# Mutations in a minibinder against a mosquito SOCS box protein

The target is a SOCS box domain-containing protein from mosquitoes (Culicidae), and the sequence used may be a single domain of it. The site lies toward the C-terminus, where helices and loops present hydrophobic and charged side chains.

Target sequence: MVVQKMLLFYGADPNIRVVGDVATNAILRPPLAELLASNEHVTPQELHLLLRYGARVILKTQYRDPDGLLNCLSNLHHESAAFRIILDAAEEFDPCMIRRNQQLTDEQRDLLVERASVPRKLKSQIRAHYRRLFGRNLGEFVPPLFIPSELKSYLLYEHSL

The binder is a helical miniprotein of 83 residues, which at the outset cannot be placed reliably on the target.

Starting sequence: DELLDALRALFDSDDPELARVFIEFADAQVALPMAARRLARSRRDGGSEEEIAALERAAAQADRKFGDVLEALRELIERRRRH

A model of the two together, with the target as the first chain:
Amino acid sequence: MVVQKMLLFYGADPNIRVVGDVATNAILRPPLAELLASNEHVTPQELHLLLRYGARVILKTQYRDPDGLLNCLSNLHHESAAFRIILDAAEEFDPCMIRRNQQLTDEQRDLLVERASVPRKLKSQIRAHYRRLFGRNLGEFVPPLFIPSELKSYLLYEHSL
Amino acid sequence: DELLDALRALFDSDDPELARVFIEFADAQVALPMAARRLARSRRDGGSEEEIAALERAAAQADRKFGDVLEALRELIERRRRH
């Protein structure tokens, strides 16, 4: 947590891919994908921190989109808070990739396809708009807005689930 | 009528007209502080009188647009309450 906060506080882009090259392999992943891939027990707080500072949730493989994290979900149970946070925050989908992905459980796949098939609610559209506009500066620009505090919490991924 | 309470109620709506107006409202809220930052930077960096005047007009326009969008949002909220 402290290291992640320091990176975001000093202006590190939360979408910068981590270079994990140890002589033979450089797998470039965004911090959110690396967090999901490397941890069996990702906490809601860790996810919300990265999301609050502009980490994007793109449900595609990295072959289609370098920021994709579709193949990083294998450690998340479909009823877990972490999986629900990913579903809620997802902004781009590839339904064909989701349906064909063999790493997903049937339950994960069904939920992802359902989420991809439903038009987003107003609050989700506004959150996606602000994330595209502000990126890592989301935490600076949202608090002074003239909107209810519950909406600010939703935009900053601080809302109670 | 508290505008904040009305915005809270509309935030869960799926109505496309509300989405468009709400996005315009949100963008208008940001335009003024961004314009103010540009103006302050130009003054600090010794911008020309013409540049500063243009930035002052842009800030005033952002302020007027915020007022217009806010009023349009209030009217939309009031109209939907009568349904």

All structures and changes in binding described here are computed predictions, not measurements. Each variant is made from and compared with the reference, the best design so far. Mutated positions always belong to the binder.

## 1. Positions 7 and 30

This variant combines L to S at position 7, in helix 1, with V to K at position 30, in helix 2. Neither original residue has assignable contacts. The pair is predicted to weaken binding. The binder's placement stays uncertain, so no contact explains the result, and the starting design remains the reference.

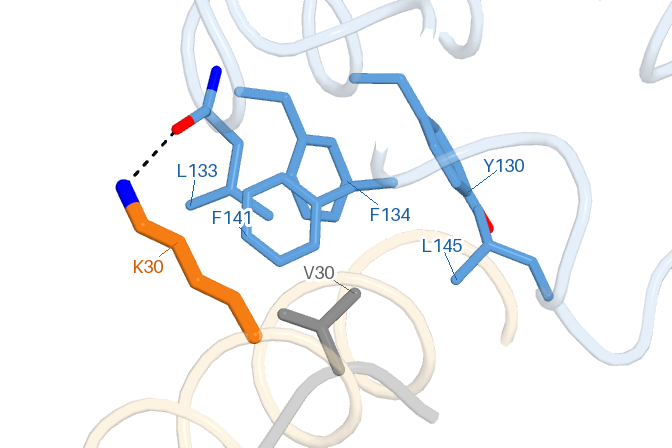
V to K at position 30, with the old side chain in gray, the new one in orange, and target Y130, L133, F134, F141 and L145 in blue. Only one of the repeated predictions is pictured each time, with dashes for its possible hydrogen bonds; only those that persist from model to model count as bonds in the text.

## 2. Position 33

The mutation is P to V at position 33, in helix 2, where the proline has no defined target partner. The result is a predicted gain, and the variant becomes the reference. The binder now takes a defined position, with V33 just grazing target L145. So light a contact seems insufficient to explain the gain. Proline lacks the backbone NH that a helix uses for hydrogen bonding, so its removal more plausibly helps by regularizing helix 2.

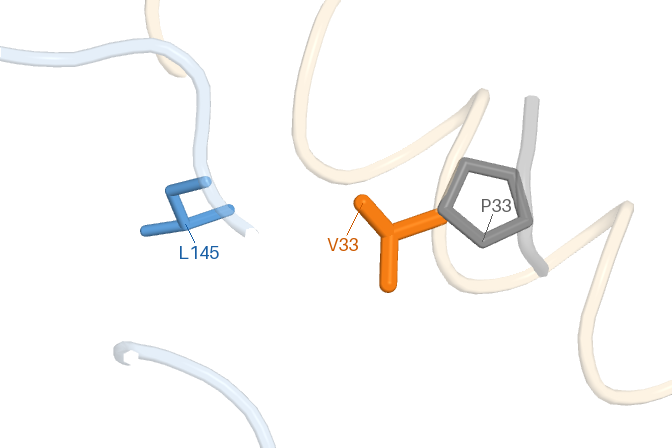
P to V at position 33, beside target L145.

## 3. Positions 14 and 25

D to E at position 14 accompanies F to L at position 25. The loop aspartate lightly touches target K121, and the helix 2 phenylalanine brushes target F146 and I147. A predicted loss follows, and neither mutation is kept. The binder no longer docks reliably. The aromatic ring may matter more than its light contacts suggest, but the two effects cannot be separated.

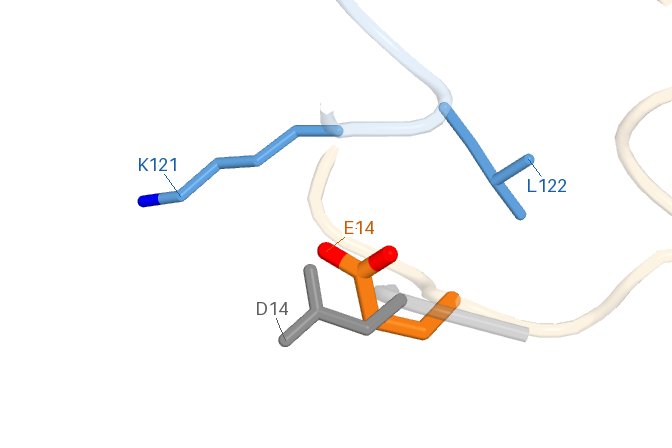
D to E at position 14, with target K121 and L122.

## 4. Position 3

L to M at position 3 replaces a helix 1 leucine that rests against target F146. Predicted binding is essentially unchanged, and the leucine stays. Methionine meets F146 only marginally, which suggests that close packing here contributes little.

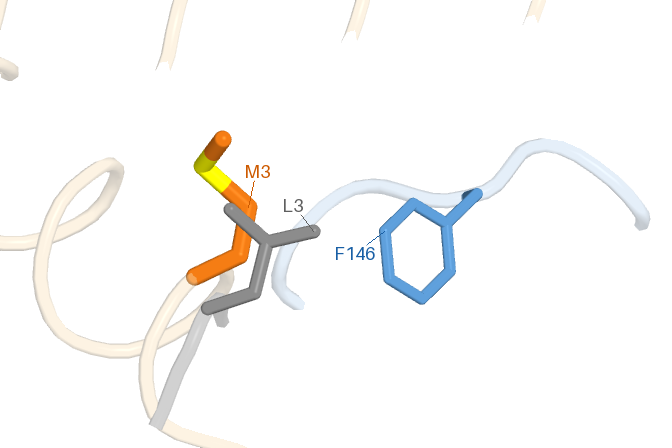
L to M at position 3, beside target F146.

## 5. Positions 7 and 11

Helix 1 receives L to Y at position 7 and F to N at position 11, whose original side chains lie against target P148 and L151, respectively. Together they are predicted to weaken binding, so the reference stands. No dependable complex emerges. Tyrosine may crowd P148, or asparagine may deprive L151 of a hydrophobic partner.

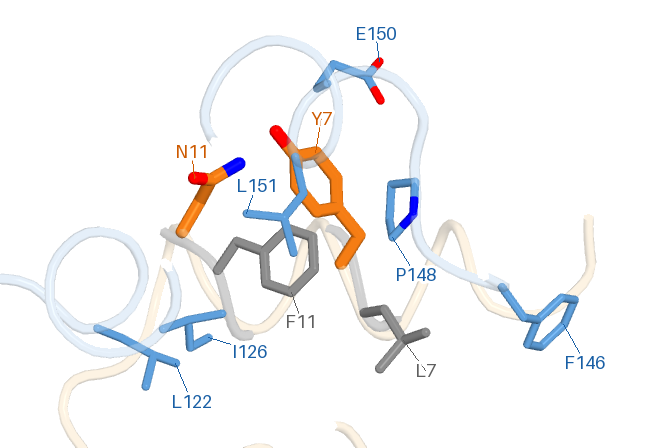
L to Y at position 7 and F to N at position 11, overlaid on the earlier design's pose, with target residues including P148 and L151.

## 6. Positions 10 and 26

L to V at position 10 is paired with A to Q at position 26. The leucine skims target L122, while the alanine, in helix 2, sits against target Y130. The predicted loss is large, and both mutations are discarded. The binder's placement becomes uncertain. One possibility is that glutamine cannot fit where a methyl group meets the tyrosine, although the shorter valine may also contribute.

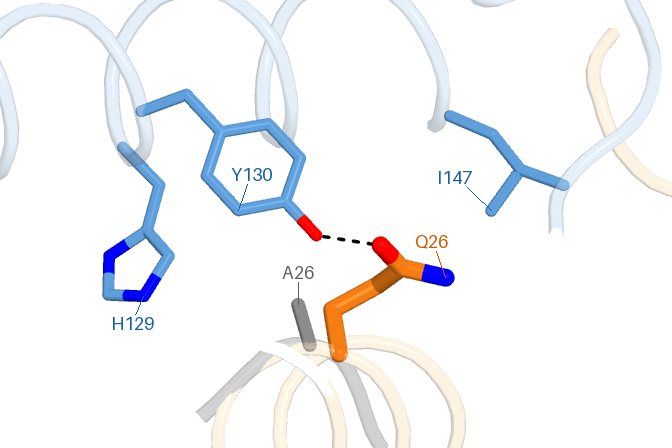
A to Q at position 26, with target H129, Y130 and I147.

## 7. Position 11

F to L at position 11 changes the end of helix 1, where the ring contacts target L151. This is predicted to strengthen binding and is carried forward.

Leucine retains the L151 contact, packs against target K123, and forms backbone-to-backbone hydrogen bonds with target L122 and K123. In the adjoining loop, binder D12 gains packing and a salt bridge with target K121, and binder D14 meets target P119. The smaller, still hydrophobic side chain probably lets this segment settle closer to the target.

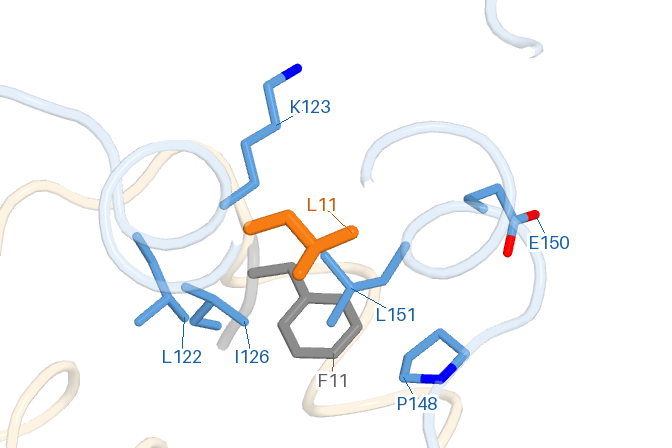
F to L at position 11, with target residues including L122, K123 and L151.

## 8. Positions 10 and 29

This variant carries L to F at position 10 and Q to Y at position 29. The leucine grazes target L122, while the glutamine lies against target L145 and F146 and hydrogen-bonds to the F146 backbone. The combination is predicted to weaken binding greatly and is dropped.

F10 still only grazes L122. Y29 keeps the packing, but its hydrogen bond moves to the backbone of target P144. Either that shift or the bulk of the new rings could be responsible.

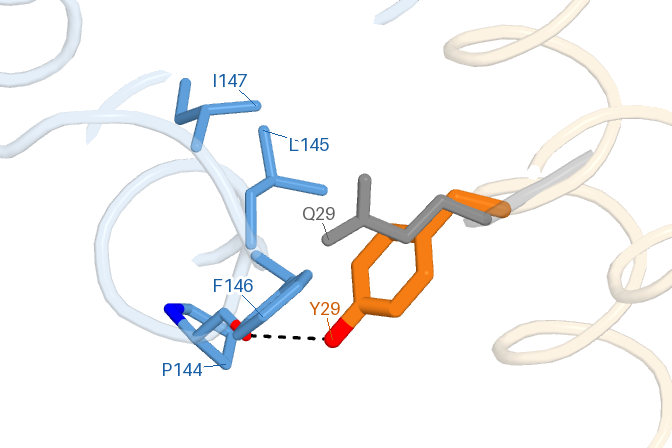
Q to Y at position 29, with target P144, L145, F146 and I147.

## 9. Position 13

S to W at position 13 alters a loop residue whose backbone hydrogen-bonds to that of target L122. Predicted binding stays about level, and serine is retained. Tryptophan makes the same bond and adds no contact, so this position appears to act through its main chain.

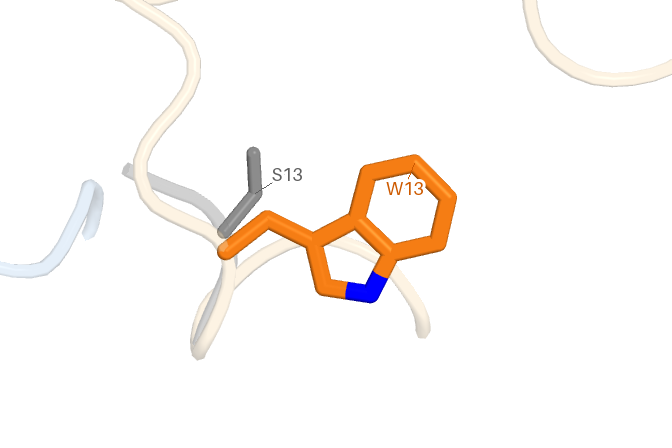
S to W at position 13, with no target residue near enough to be drawn.

## 10. Positions 4 and 22

The mutations are L to K at position 4 and F to A at position 22. The leucine covers target F146, I147 and P148, and the phenylalanine contacts target I126, I147 and L151. A large predicted loss leaves the reference in place. The binder has no well-defined bound position, probably because the pair both puts a charge on this hydrophobic patch and removes a ring that fills it. The share of each is unknown.

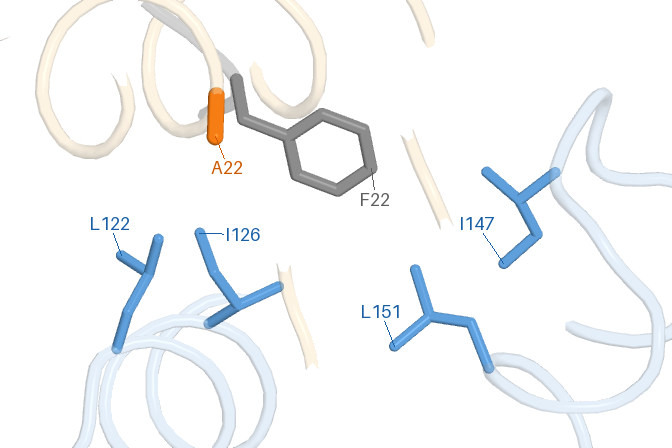
F to A at position 22, with target L122, I126, I147 and L151.

## 11. Position 11

L to V at position 11 replaces the leucine that contacts target K123 and L151 and bonds to the backbone of target L122 and K123. The mutation is predicted to weaken binding sharply and is not kept.

Valine preserves the backbone bonds and the L151 contact but no longer packs against K123. Binder D12 loses its salt bridge to target K121, and binder D14 its packing against target P119. The shorter, β-branched side chain seems unable to hold the loop as leucine does.

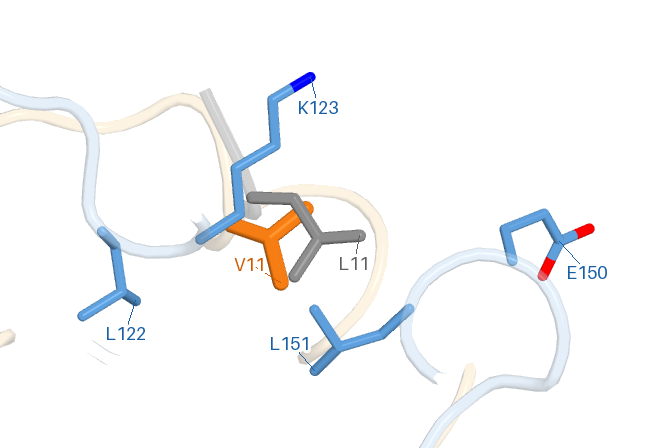
L to V at position 11, with target L122, K123, E150 and L151.

## 12. Positions 4 and 25

L to E at position 4 comes with F to N at position 25. The leucine rests on target F146, I147 and P148, and the phenylalanine lightly touches the first two. The outcome is a large predicted loss, and the reference is unchanged. The complex cannot be modelled with confidence. Both mutations bring polar groups to a hydrophobic surface, where shedding their water would likely be costly.

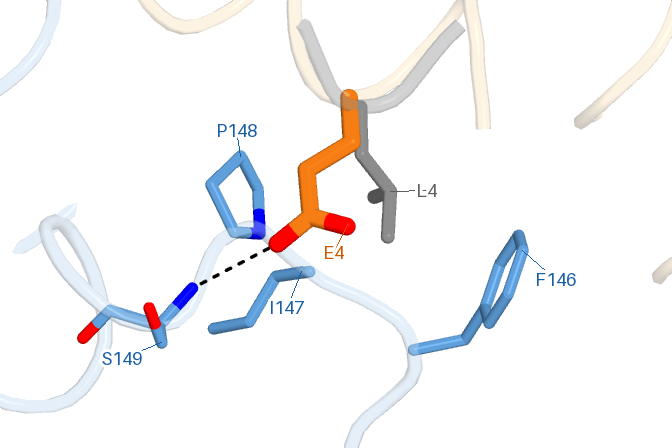
L to E at position 4, with target F146, I147, P148 and S149.

## 13. Positions 1 and 29

D to S at position 1 is combined with Q to N at position 29. The aspartate brushes target F146, while the glutamine contacts target L145 and F146 and bonds to the F146 backbone. The pair yields a predicted gain and enters the reference.

S1 has no persistent target contact, and N29 keeps the glutamine's interactions. Binder F25, L32 and V33 now pack against target I147, F146 and P144, respectively, although binder L4 loses its packing with F146. The shorter amide may draw helix 2 closer, but a contribution from position 1 cannot be excluded.

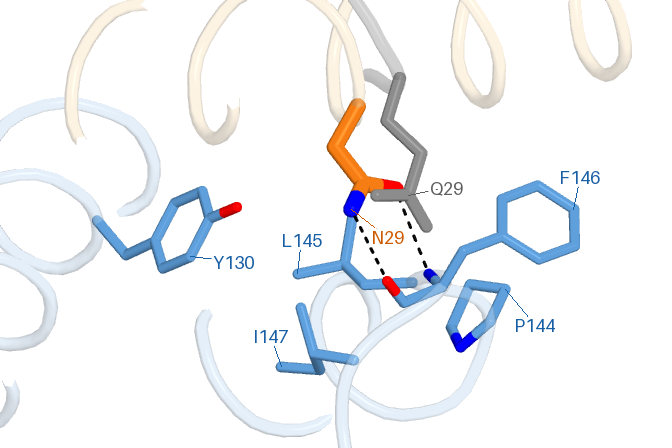
Q to N at position 29, with target Y130, P144, L145, F146 and I147.

## 14. Position 11

L to E at position 11 exchanges the leucine that lies against target K123 and L151 and bonds to the target backbone at L122 and K123. The predicted loss is large, so leucine stays.

Glutamate only skims target K121, L122 and K123, without the backbone bonds. Binder R8 loses its packing and salt bridge with target E150, and binder D12 its packing with K121. New contacts from binder L3 to target P148 and binder L7 to target L151 do not compensate. A carboxylate probably sits poorly beside hydrophobic L151 and acidic E150.

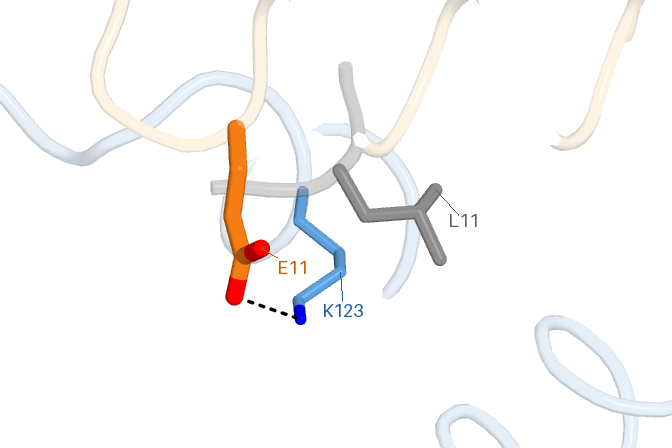
L to E at position 11, with the earlier binder overlaid on the new pose and target K123 shown.

## 15. Positions 10 and 19

This variant has L to I at position 10 and A to I at position 19. Both original residues lightly touch target L122, and the alanine also grazes target Q125. The mutations are predicted to strengthen binding, and both are adopted.

Each isoleucine packs against L122, and I19 also against Q125. Binder L3 and L4 gain packing with target F146, and binder F22 with target L151. Meanwhile, binder L11 gives up its backbone bond to L122, and binder L32 its packing with F146. Fuller burial of L122 is a plausible cause, though neither mutation is tested alone.

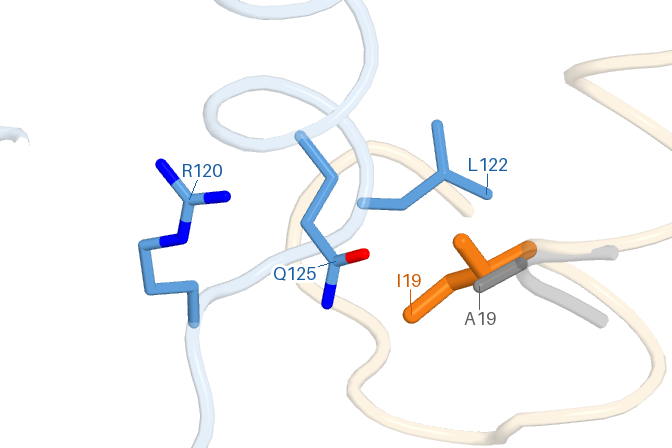
A to I at position 19, with target R120, L122 and Q125.

## 16. Positions 13 and 34

S to I at position 13 is joined by M to K at position 34. The serine shares a backbone hydrogen bond with target L122, and the methionine lies against target F141. A large predicted loss results, and neither is retained.

Both contacts persist, so they do not explain the outcome. A charge beside F141 may be unfavorable, or β-branched isoleucine may strain a loop that tolerates tryptophan.

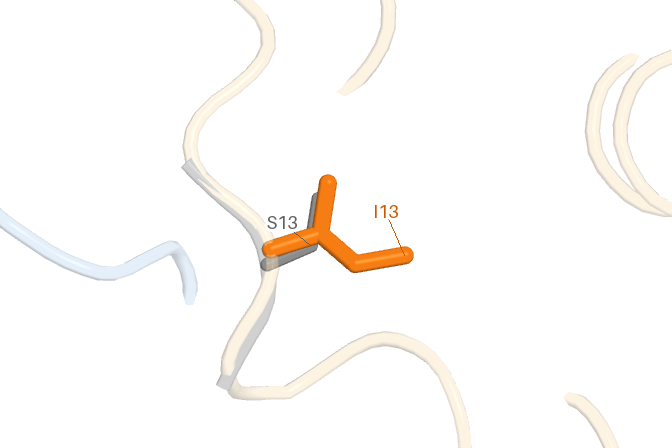
S to I at position 13, with no target residue within drawing range.

## The final design and what the target favors

The best design is variant 15, whose predicted binding is far stronger than that of the start. It carries D to S at position 1, L to I at position 10, F to L at position 11, A to I at position 19, Q to N at position 29 and P to V at position 33, and its interface is modelled with confidence.

Final sequence: SELLDALRAILDSDDPELIRVFIEFADANVALVMAARRLARSRRDGGSEEEIAALERAAAQADRKFGDVLEALRELIERRRRH

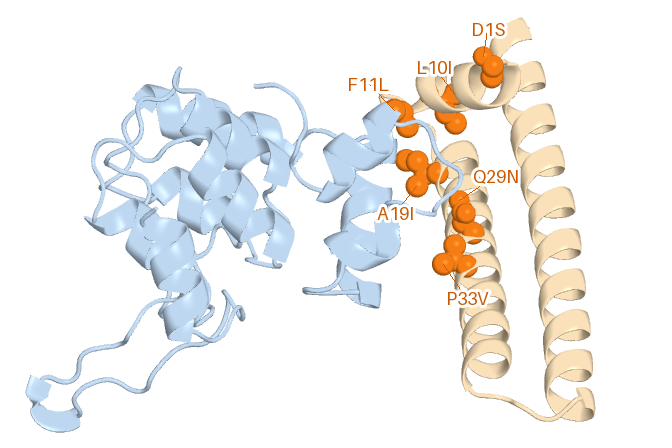
The final complex, with the target in pale blue, the binder in pale orange, and side chains that differ from the start as orange spheres.

The predictions favor a broad hydrophobic face on the binder. Its L3, L4, L7, F25, F66 and L70 cover the target loop from F146 to P148, while its I10, I19 and F22 surround target L122. Along helix 2, binder A26 and V30 meet target Y130, and binder M34 meets target F141. Position 33 does better with valine than with proline.

The clearest preference is for leucine at position 11, against target K123 and L151, where phenylalanine appears too bulky, valine too short and glutamate too polar. Position 29 seems to suit a short amide that bonds to the target F146 backbone. Binder R8, D12 and R37 add salt bridges to target E150, K121 and K123, and E140, respectively, though none is tested directly.

The predictions argue against polar or charged replacements at positions 4, 7, 25, 30 and 34, removal of the ring at position 22, and bulkier side chains at positions 10, 26 and 29. These cautions come from paired mutations, so each is less certain than the preference for leucine at position 11.